The target is a DUF465 domain-containing protein from Enterococcus.

Target sequence: MTTEFEVKMKQLHDKYGNLTLEERKAMRECLRKRYPLTFRRTESLKHDIVRLEAKRTQLELDGKHETDLSEVEKKVLEKKEAFLKLLVEVKKKEERR

Starting nanobody, numbered sequentially along the chain: QVQLQESGGGLVQAGSSLRLACAATGSTSNIYNMGWYRQAPGKQRGMVAIINIDGGAGYADSVKGRFTISRDNAKNTVYLQMNSLKPEDTATYYCHARPRYSGPYSPNDDQYWGQGTQVTVSS

In silico complex, binder last:
Amino acid sequence: MTTEFEVKMKQLHDKYGNLTLEERKAMRECLRKRYPLTFRRTESLKHDIVRLEAKRTQLELDGKHETDLSEVEKKVLEKKEAFLKLLVEVKKKEERR
Amino acid sequence: QVQLQESGGGLVQAGSSLRLACAATGSTSNIYNMGWYRQAPGKQRGMVAIINIDGGAGYADSVKGRFTISRDNAKNTVYLQMNSLKPEDTATYYCHARPRYSGPYSPNDDQYWGQGTQVTVSS
């Protein structure tokens, strides 16, 4: 059964794309060297996302309240979208060089 | 579809280090999150460390600064480096994997758990 969260997450990746593992490594180095403010923001977003994902799993283990789970899932989607938008923005800047 | 096998547990003295490994086999291409949970007798299973494919890592407050999670995607293996072990770290440690966007193919949540490895830290 496909949940609303899964549908929305797939839609984000369809809209903004997916990077291969090698592309993610290259993007991180590019951000670190050439876009330090964006680098700090994307690293912060990655950590926020991972904390929220862990909270989602813990709520499921603890016998979740549906409202609490839905709120965490909404925050994951928001942080993921912000992260993906930043990657697309940098990719466009690099392509114009 | 995914099988997780933990290794590296054991009995150690407080202050020692251990390194846990969890190897994933089977249909591993859709795994998004991997991590470690632990359960001591009489307690609920709780998160220790998680790492996702975007490179984000998260830790429980009780292990921050002492434990480090890492991931070798070529081997589909995650590691938990555990330093400065305390008796309070004594637990069964379970590897956990969550697939990318649980699909319509399973009526249950598509989470995968290992069978666990015991870590015992003596005073």

Every structure and binding effect described here is a computed prediction, and none has been measured.

## Design 1: N33Y + N52K

The binder's Asn33, in CDR1, grazes target Glu53, while its Asn52, in CDR2, rests against target Val50. With both replaced, predicted affinity is lower than for the starting sequence. No reliable pose emerges, so crowding by the two larger side chains is only a guess.

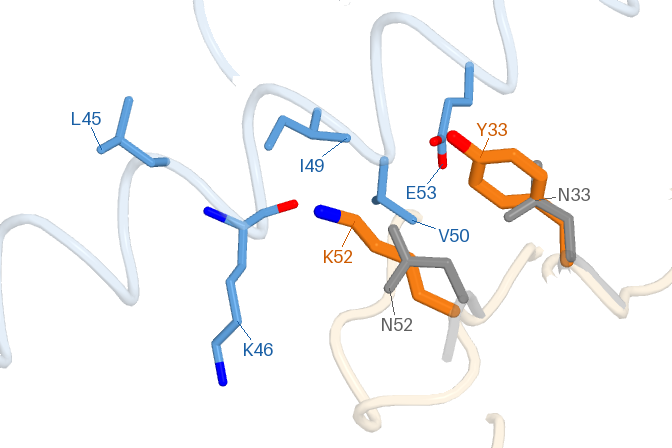
N33Y and N52K overlaid on the earlier pose near target Val50 and Glu53, with old side chains gray, new ones orange and target residues blue. Dashes in these pictures mark polar contacts in a single prediction; some don't hold up in repeat predictions, and the text doesn't count them.

## Design 2: D54S + G56W + Q111N

In CDR2, Asp54 and Gly56 brush the target's Lys46 and Val50, respectively. In CDR3, Gln111 hydrogen-bonds to target Glu60. This design scores below the starting sequence, and its placement is uncertain. Tryptophan may be too bulky, or asparagine too short to reach Glu60.

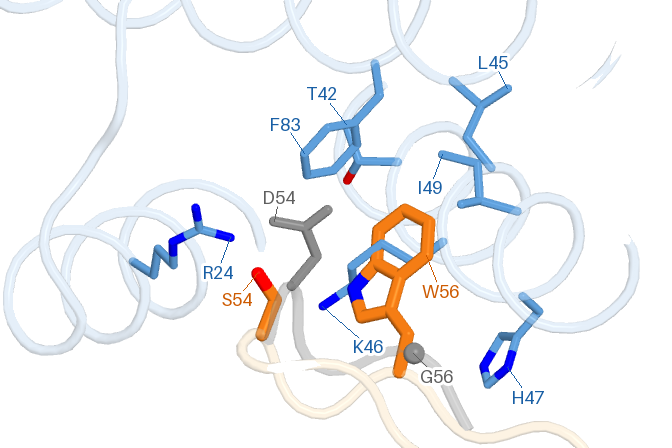
D54S and G56W overlaid on the earlier pose near target Lys46 and His47.

## Design 3: N33F + P104W

Binder Asn33 sits at the edge of target Glu53, and Pro104 in CDR3 has no consistent partner. The calculation disfavors this pair of aromatic replacements. Without a trustworthy pose the cause stays open, and the starting sequence remains the current lead.

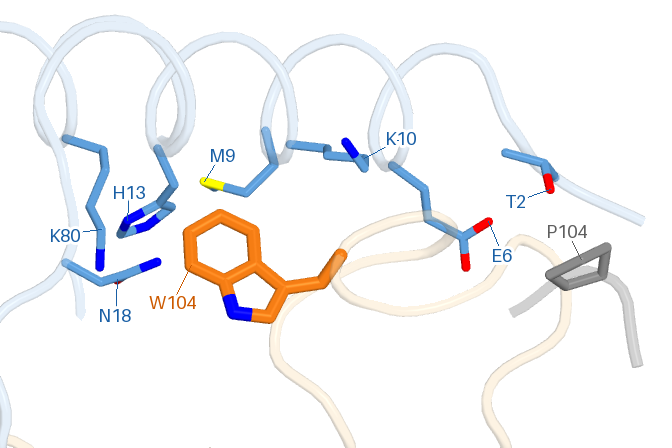
P104W overlaid on the earlier pose near target Met9, Lys10 and His13.

## Design 4: I53F + G56V

Both replacements lie in CDR2, where Ile53 makes no lasting contact and Gly56 only skims target Val50. The design is predicted to bind better and becomes the current lead.

Phe53 now lies against target Leu21, and Val56 against target His47 and Val50. Both probably bury surface that was left uncovered. The binder's Asp109 also gains a backbone hydrogen bond with target Glu6.

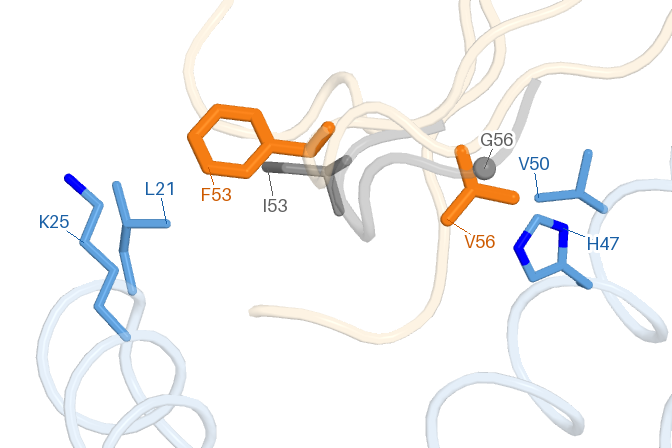
I53F and G56V with target Leu21, His47 and Val50, the old binder overlaid on the new pose.

## Design 5: R98F + Y101W

Arg98 in CDR3 forms a salt bridge with target Glu60 and a hydrogen bond with Thr57, despite the like charge of target Arg56 nearby. Binder Tyr101 lightly touches target His13. Predicted affinity falls below that of the current lead.

Trp101 reaches the target's Lys80 and Phe83, but Phe98 finds no steady partner. Losing the arginine's polar bonds may outweigh the new packing.

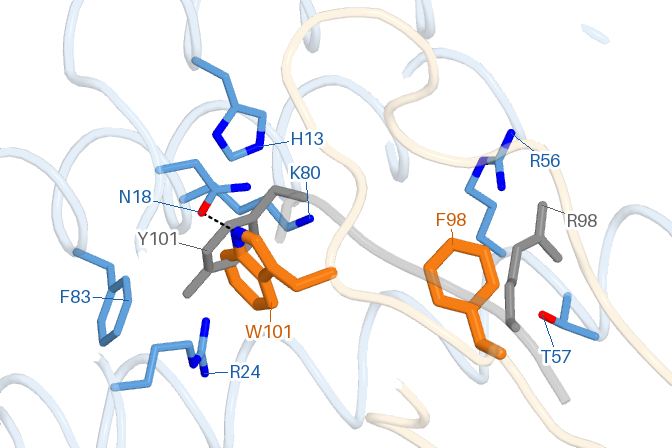
R98F and Y101W with target Arg56, Thr57, Lys80 and Phe83.

## Design 6: V56G + Y101F

Binder Val56, which covers target His47 and Val50, returns to glycine. Tyr101, at the fringe of target His13, loses its hydroxyl. The combination is predicted to be harmful. No dependable pose results, though giving up the valine's packing is a plausible cause.

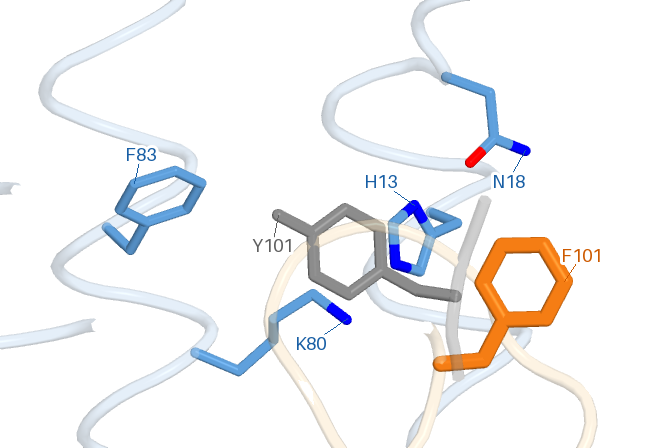
Y101F with target His13, Asn18, Lys80 and Phe83.

## Design 7: R100Y + S102I + Y105I

In CDR3, Arg100 sits close to another positive charge, target Arg24, while Ser102 and Tyr105 have no regular contacts. Predicted affinity is much higher, and all three replacements enter the current lead.

Tyr100 hydrogen-bonds to that same Arg24, and Ile102 nestles against target Phe5 and Glu6. Ile105 remains unengaged. Relieving repulsion while adding nonpolar contact likely explains the gain, though the shares cannot be separated.

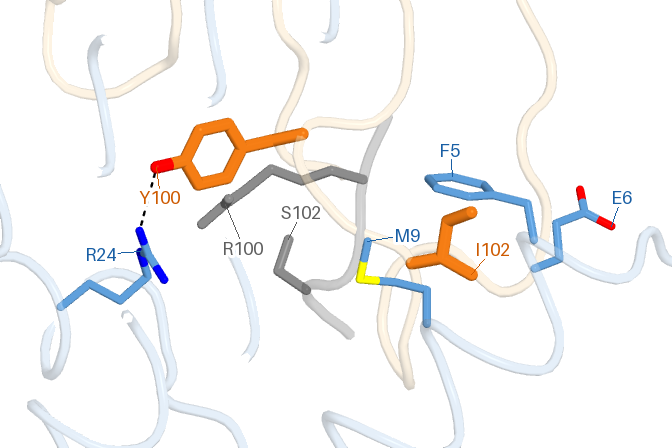
R100Y and S102I with target Phe5, Glu6 and Arg24, the old binder overlaid on the new pose.

## Design 8: N33L + Q111Y

In the current lead, binder Asn33 and Gln111 hydrogen-bond to the target's Glu53 and Glu60, respectively. Replacing both gives a design that scores far lower.

The binder shifts, with Leu33 meeting target Val50 and Tyr111 bonding to target Arg56. Both original hydrogen bonds disappear, and binder Asp54 ends up near the like charge of target Glu43. Any of these could contribute.

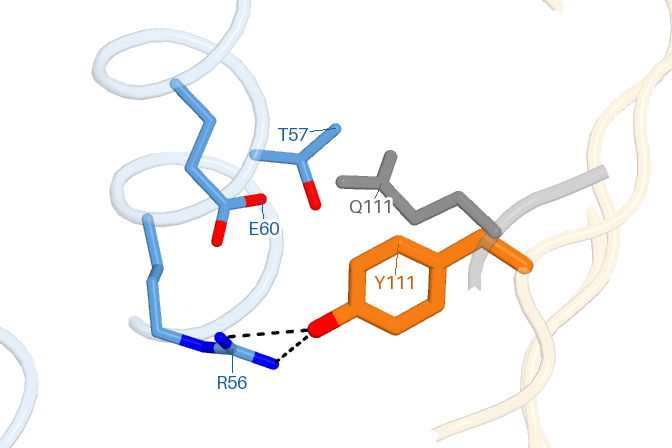
Q111Y with target Arg56, Thr57 and Glu60.

## Design 9: F53S + I102S

Serine replaces two hydrophobic binder residues: Phe53, which contacts target Leu21, and Ile102, which contacts target Phe5 and Glu6. The design is predicted to bind worse than the current lead. Neither serine holds a contact, suggesting that nonpolar bulk matters at one or both sites.

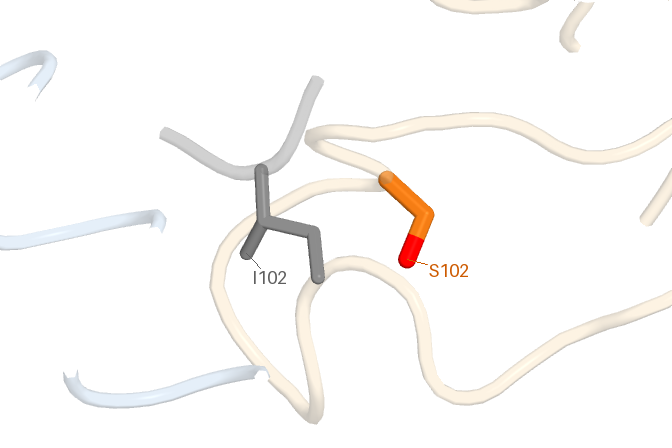
I102S, with the old binder overlaid on the new pose and no target residue close enough to draw.

## Design 10: N33L + Y101F

Binder Asn33 hydrogen-bonds to target Glu53, and Tyr101 now leans on target His13 and Asn18. The calculation favors the pair, making this the current lead.

The pose shifts. Leu33 packs against Glu53, while Phe101 settles among target Ile49, Lys80, Phe83 and Leu84 and makes a backbone hydrogen bond with Lys80. That largely hydrophobic patch plausibly suits a ring without a hydroxyl. Both replacements appeared earlier in lower-scoring designs, so their value may depend on the accompanying changes.

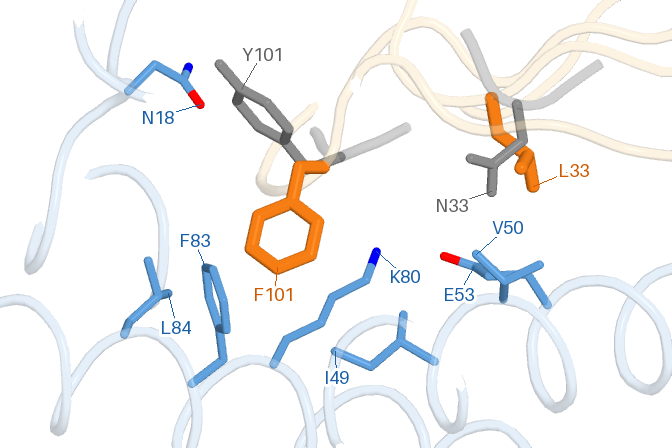
N33L and Y101F with target Ile49, Glu53, Lys80, Phe83 and Leu84.

## Design 11: I102W + I105D

In the new pose, binder Ile102 fits against target Leu12, His13 and Leu84, and Ile105 grazes target Lys10. This design is predicted to bind much worse.

The binder moves again. Trp102 contacts target Met9, His13, Asn18 and Lys80, while Asp105 finds no partner. Neighboring Phe101 loses its contact with target Ile49 and its bond to Lys80, so the large indole may be displacing the loop.

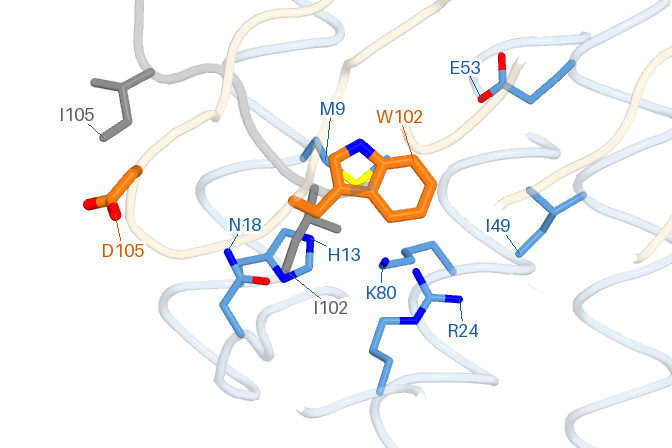
I102W and I105D with target Met9, His13, Asn18 and Lys80.

## Design 12: L33I + I102H

The binder's Leu33 rests on target Glu53, and its Ile102 on target Leu12, His13 and Leu84. The replacements score below the current lead.

Ile33 keeps the Glu53 contact. His102 hydrogen-bonds to His13 but leaves both leucines, and binder Phe101 slips off target Ile49. A polar bond seems a poor trade for that packing.

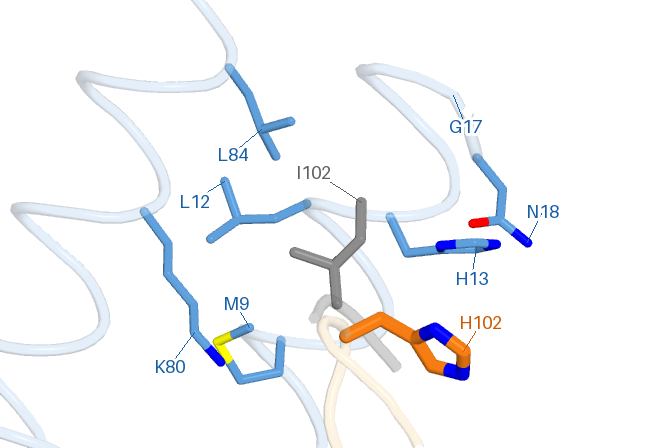
I102H with target Leu12, His13 and Leu84.

## Design 13: R98Q + Y100G

Binder Arg98 lies along target Arg56 and bonds to Thr57 and Glu60, whereas Tyr100 now only brushes target Met9 and Lys80. Predicted affinity drops sharply.

Gln98 and Gly100 make only glancing contacts. As with phenylalanine at 98, the salt bridge is gone, and glycine may also loosen CDR3.

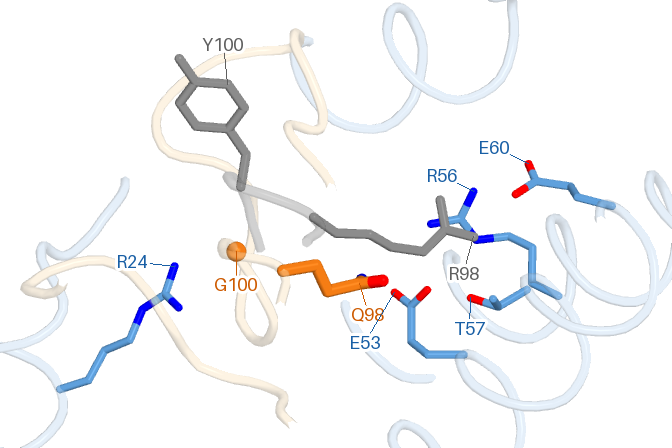
R98Q and Y100G with target Arg24, Arg56, Thr57 and Glu60.

## Design 14: N52H + F53S + I102S

Binder Asn52 touches target Val50, Phe53 spans target Leu21 and Arg24, and Ile102 covers target Leu12, His13 and Leu84. The calculation disfavors this design.

His52 moves to target Lys46, both serines barely reach the target, and binder Asp54 loses its salt bridge with Arg24. Lost hydrophobic packing is again a likely cause.

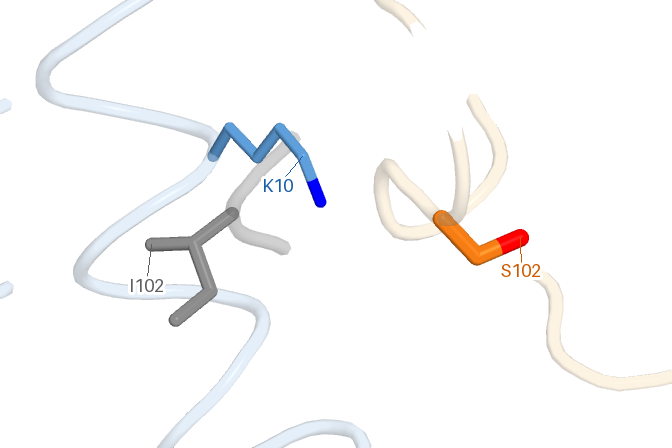
I102S near target Lys10, the old binder overlaid on the new pose.

## Design 15: Y32L + D110E

Tyr32 in CDR1 lies against target Glu53. Asp110 in CDR3 forms a salt bridge with target Arg56, close to the like-charged Glu60. Together the replacements are predicted to be harmful.

Neither new residue keeps a steady contact. Glutamate preserves the charge, so the lost salt bridge suggests that length matters too.

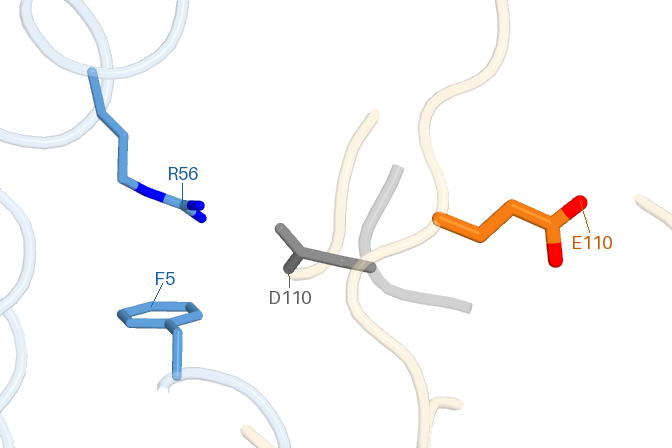
D110E with target Phe5 and Arg56.

## Design 16: F53A + G103A + P104A

Binder Phe53 packs against target Leu21 and Arg24. In CDR3, Gly103 skims target Met9 and His13, and Pro104 skims Lys10. The alanine design scores far below the current lead.

Ala103 gains packing with His13 and Ala104 still grazes Lys10, but Ala53 hardly reaches Leu21, and binder Ile102 loses target Leu84. Both the missing ring and altered loop geometry may be responsible.

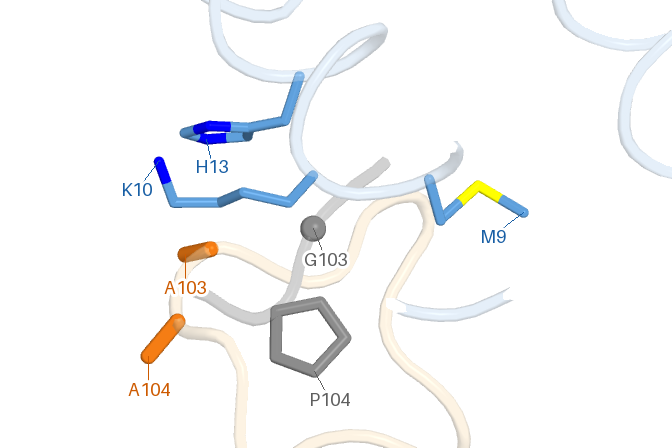
G103A and P104A with target Met9, Lys10 and His13.

## Design 17: D54Y + D110F

Binder Asp54 forms salt bridges with target Arg24 and Lys46, and Asp110 forms one with target Arg56. With aromatics in their place, predicted affinity is much lower.

Tyr54 packs against target Arg24, Lys46 and Phe83, while Phe110 just brushes Glu6. Packing apparently cannot make up for the lost charge pairing.

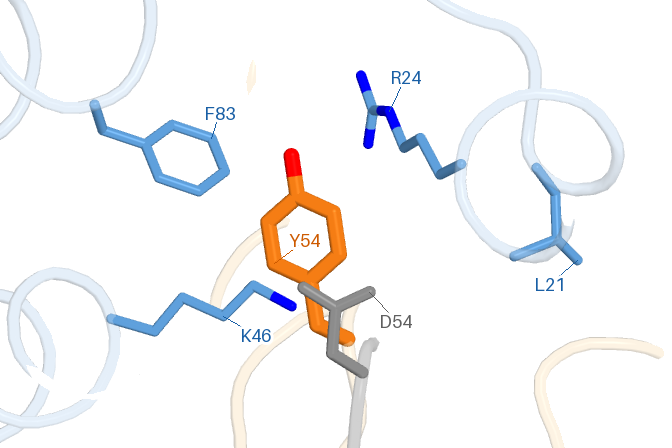
D54Y with target Arg24, Lys46 and Phe83.

## Design 18: N30R + P107A

Asn30 in CDR1 rests on target Leu21, and Pro107 in CDR3 lightly touches target Glu6. The pair is predicted to be harmless, scoring about level with the current lead, which stays in place.

Arg30 gains a salt bridge with target Glu22, and Ala107 a backbone hydrogen bond with Glu6. These may be offset as binder Phe53 leaves target Arg24 and binder Asn73 leaves Leu21.

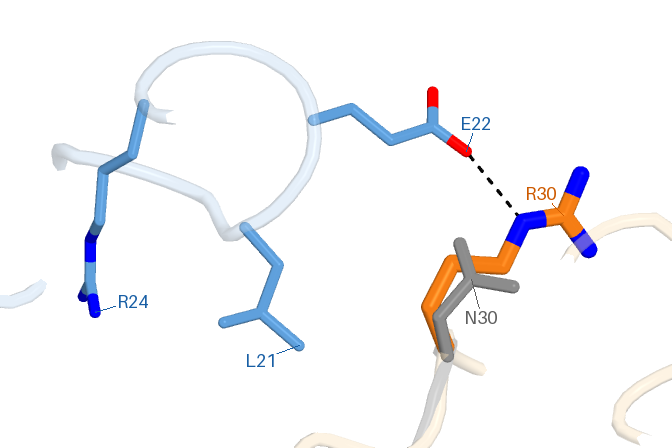
N30R with target Leu21, Glu22 and Arg24.

## What this target wants

Design 10 is the best overall. It carries N33L + I53F + G56V + R100Y + Y101F + S102I + Y105I and is predicted to bind far better than the starting nanobody, with a confidently modelled interface.

Final sequence: QVQLQESGGGLVQAGSSLRLACAATGSTSNIYLMGWYRQAPGKQRGMVAIINFDGVAGYADSVKGRFTISRDNAKNTVYLQMNSLKPEDTATYYCHARPYFIGPISPNDDQYWGQGTQVTVSS

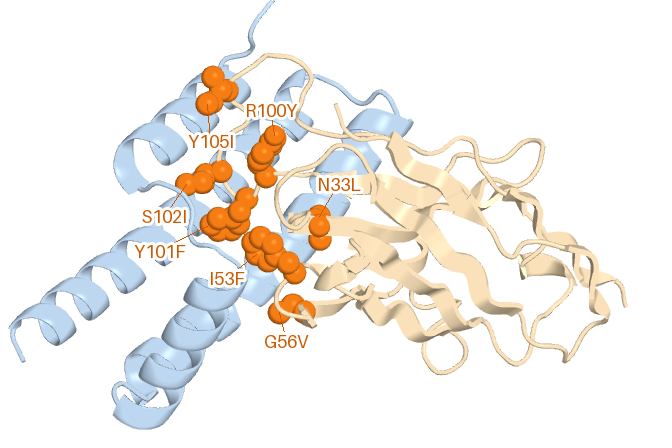
The final complex, with the target pale blue, the binder pale orange and side chains that differ from the start as orange spheres.

The predictions favor well-fitted hydrophobic side chains in CDR2 and CDR3. Phe53 covers target Leu21 and Arg24, and Val56 covers target His47 and Val50. Phe101 occupies the target's patch of Ile49, Phe83 and Leu84, with Ile102 beside it on target Leu12 and His13. In CDR1, Tyr32 and Leu33 lie against target Glu53. The framework's Tyr37 and Trp113, never varied, pack against target Thr57 and Leu61.

The predictions also favor keeping polar partners for the target's charges: binder Asp54 for Arg24 and Lys46, Asp110 for Arg56, and Arg98 and Gln111 for Glu60. A neutral tyrosine at binder position 100 appears preferable to arginine near target Arg24.

They argue against trading those salt bridges for aromatic bulk, shrinking binder positions 53 or 56, and putting serine, histidine or tryptophan at 102. Because every design combines replacements, each single-position preference remains an inference.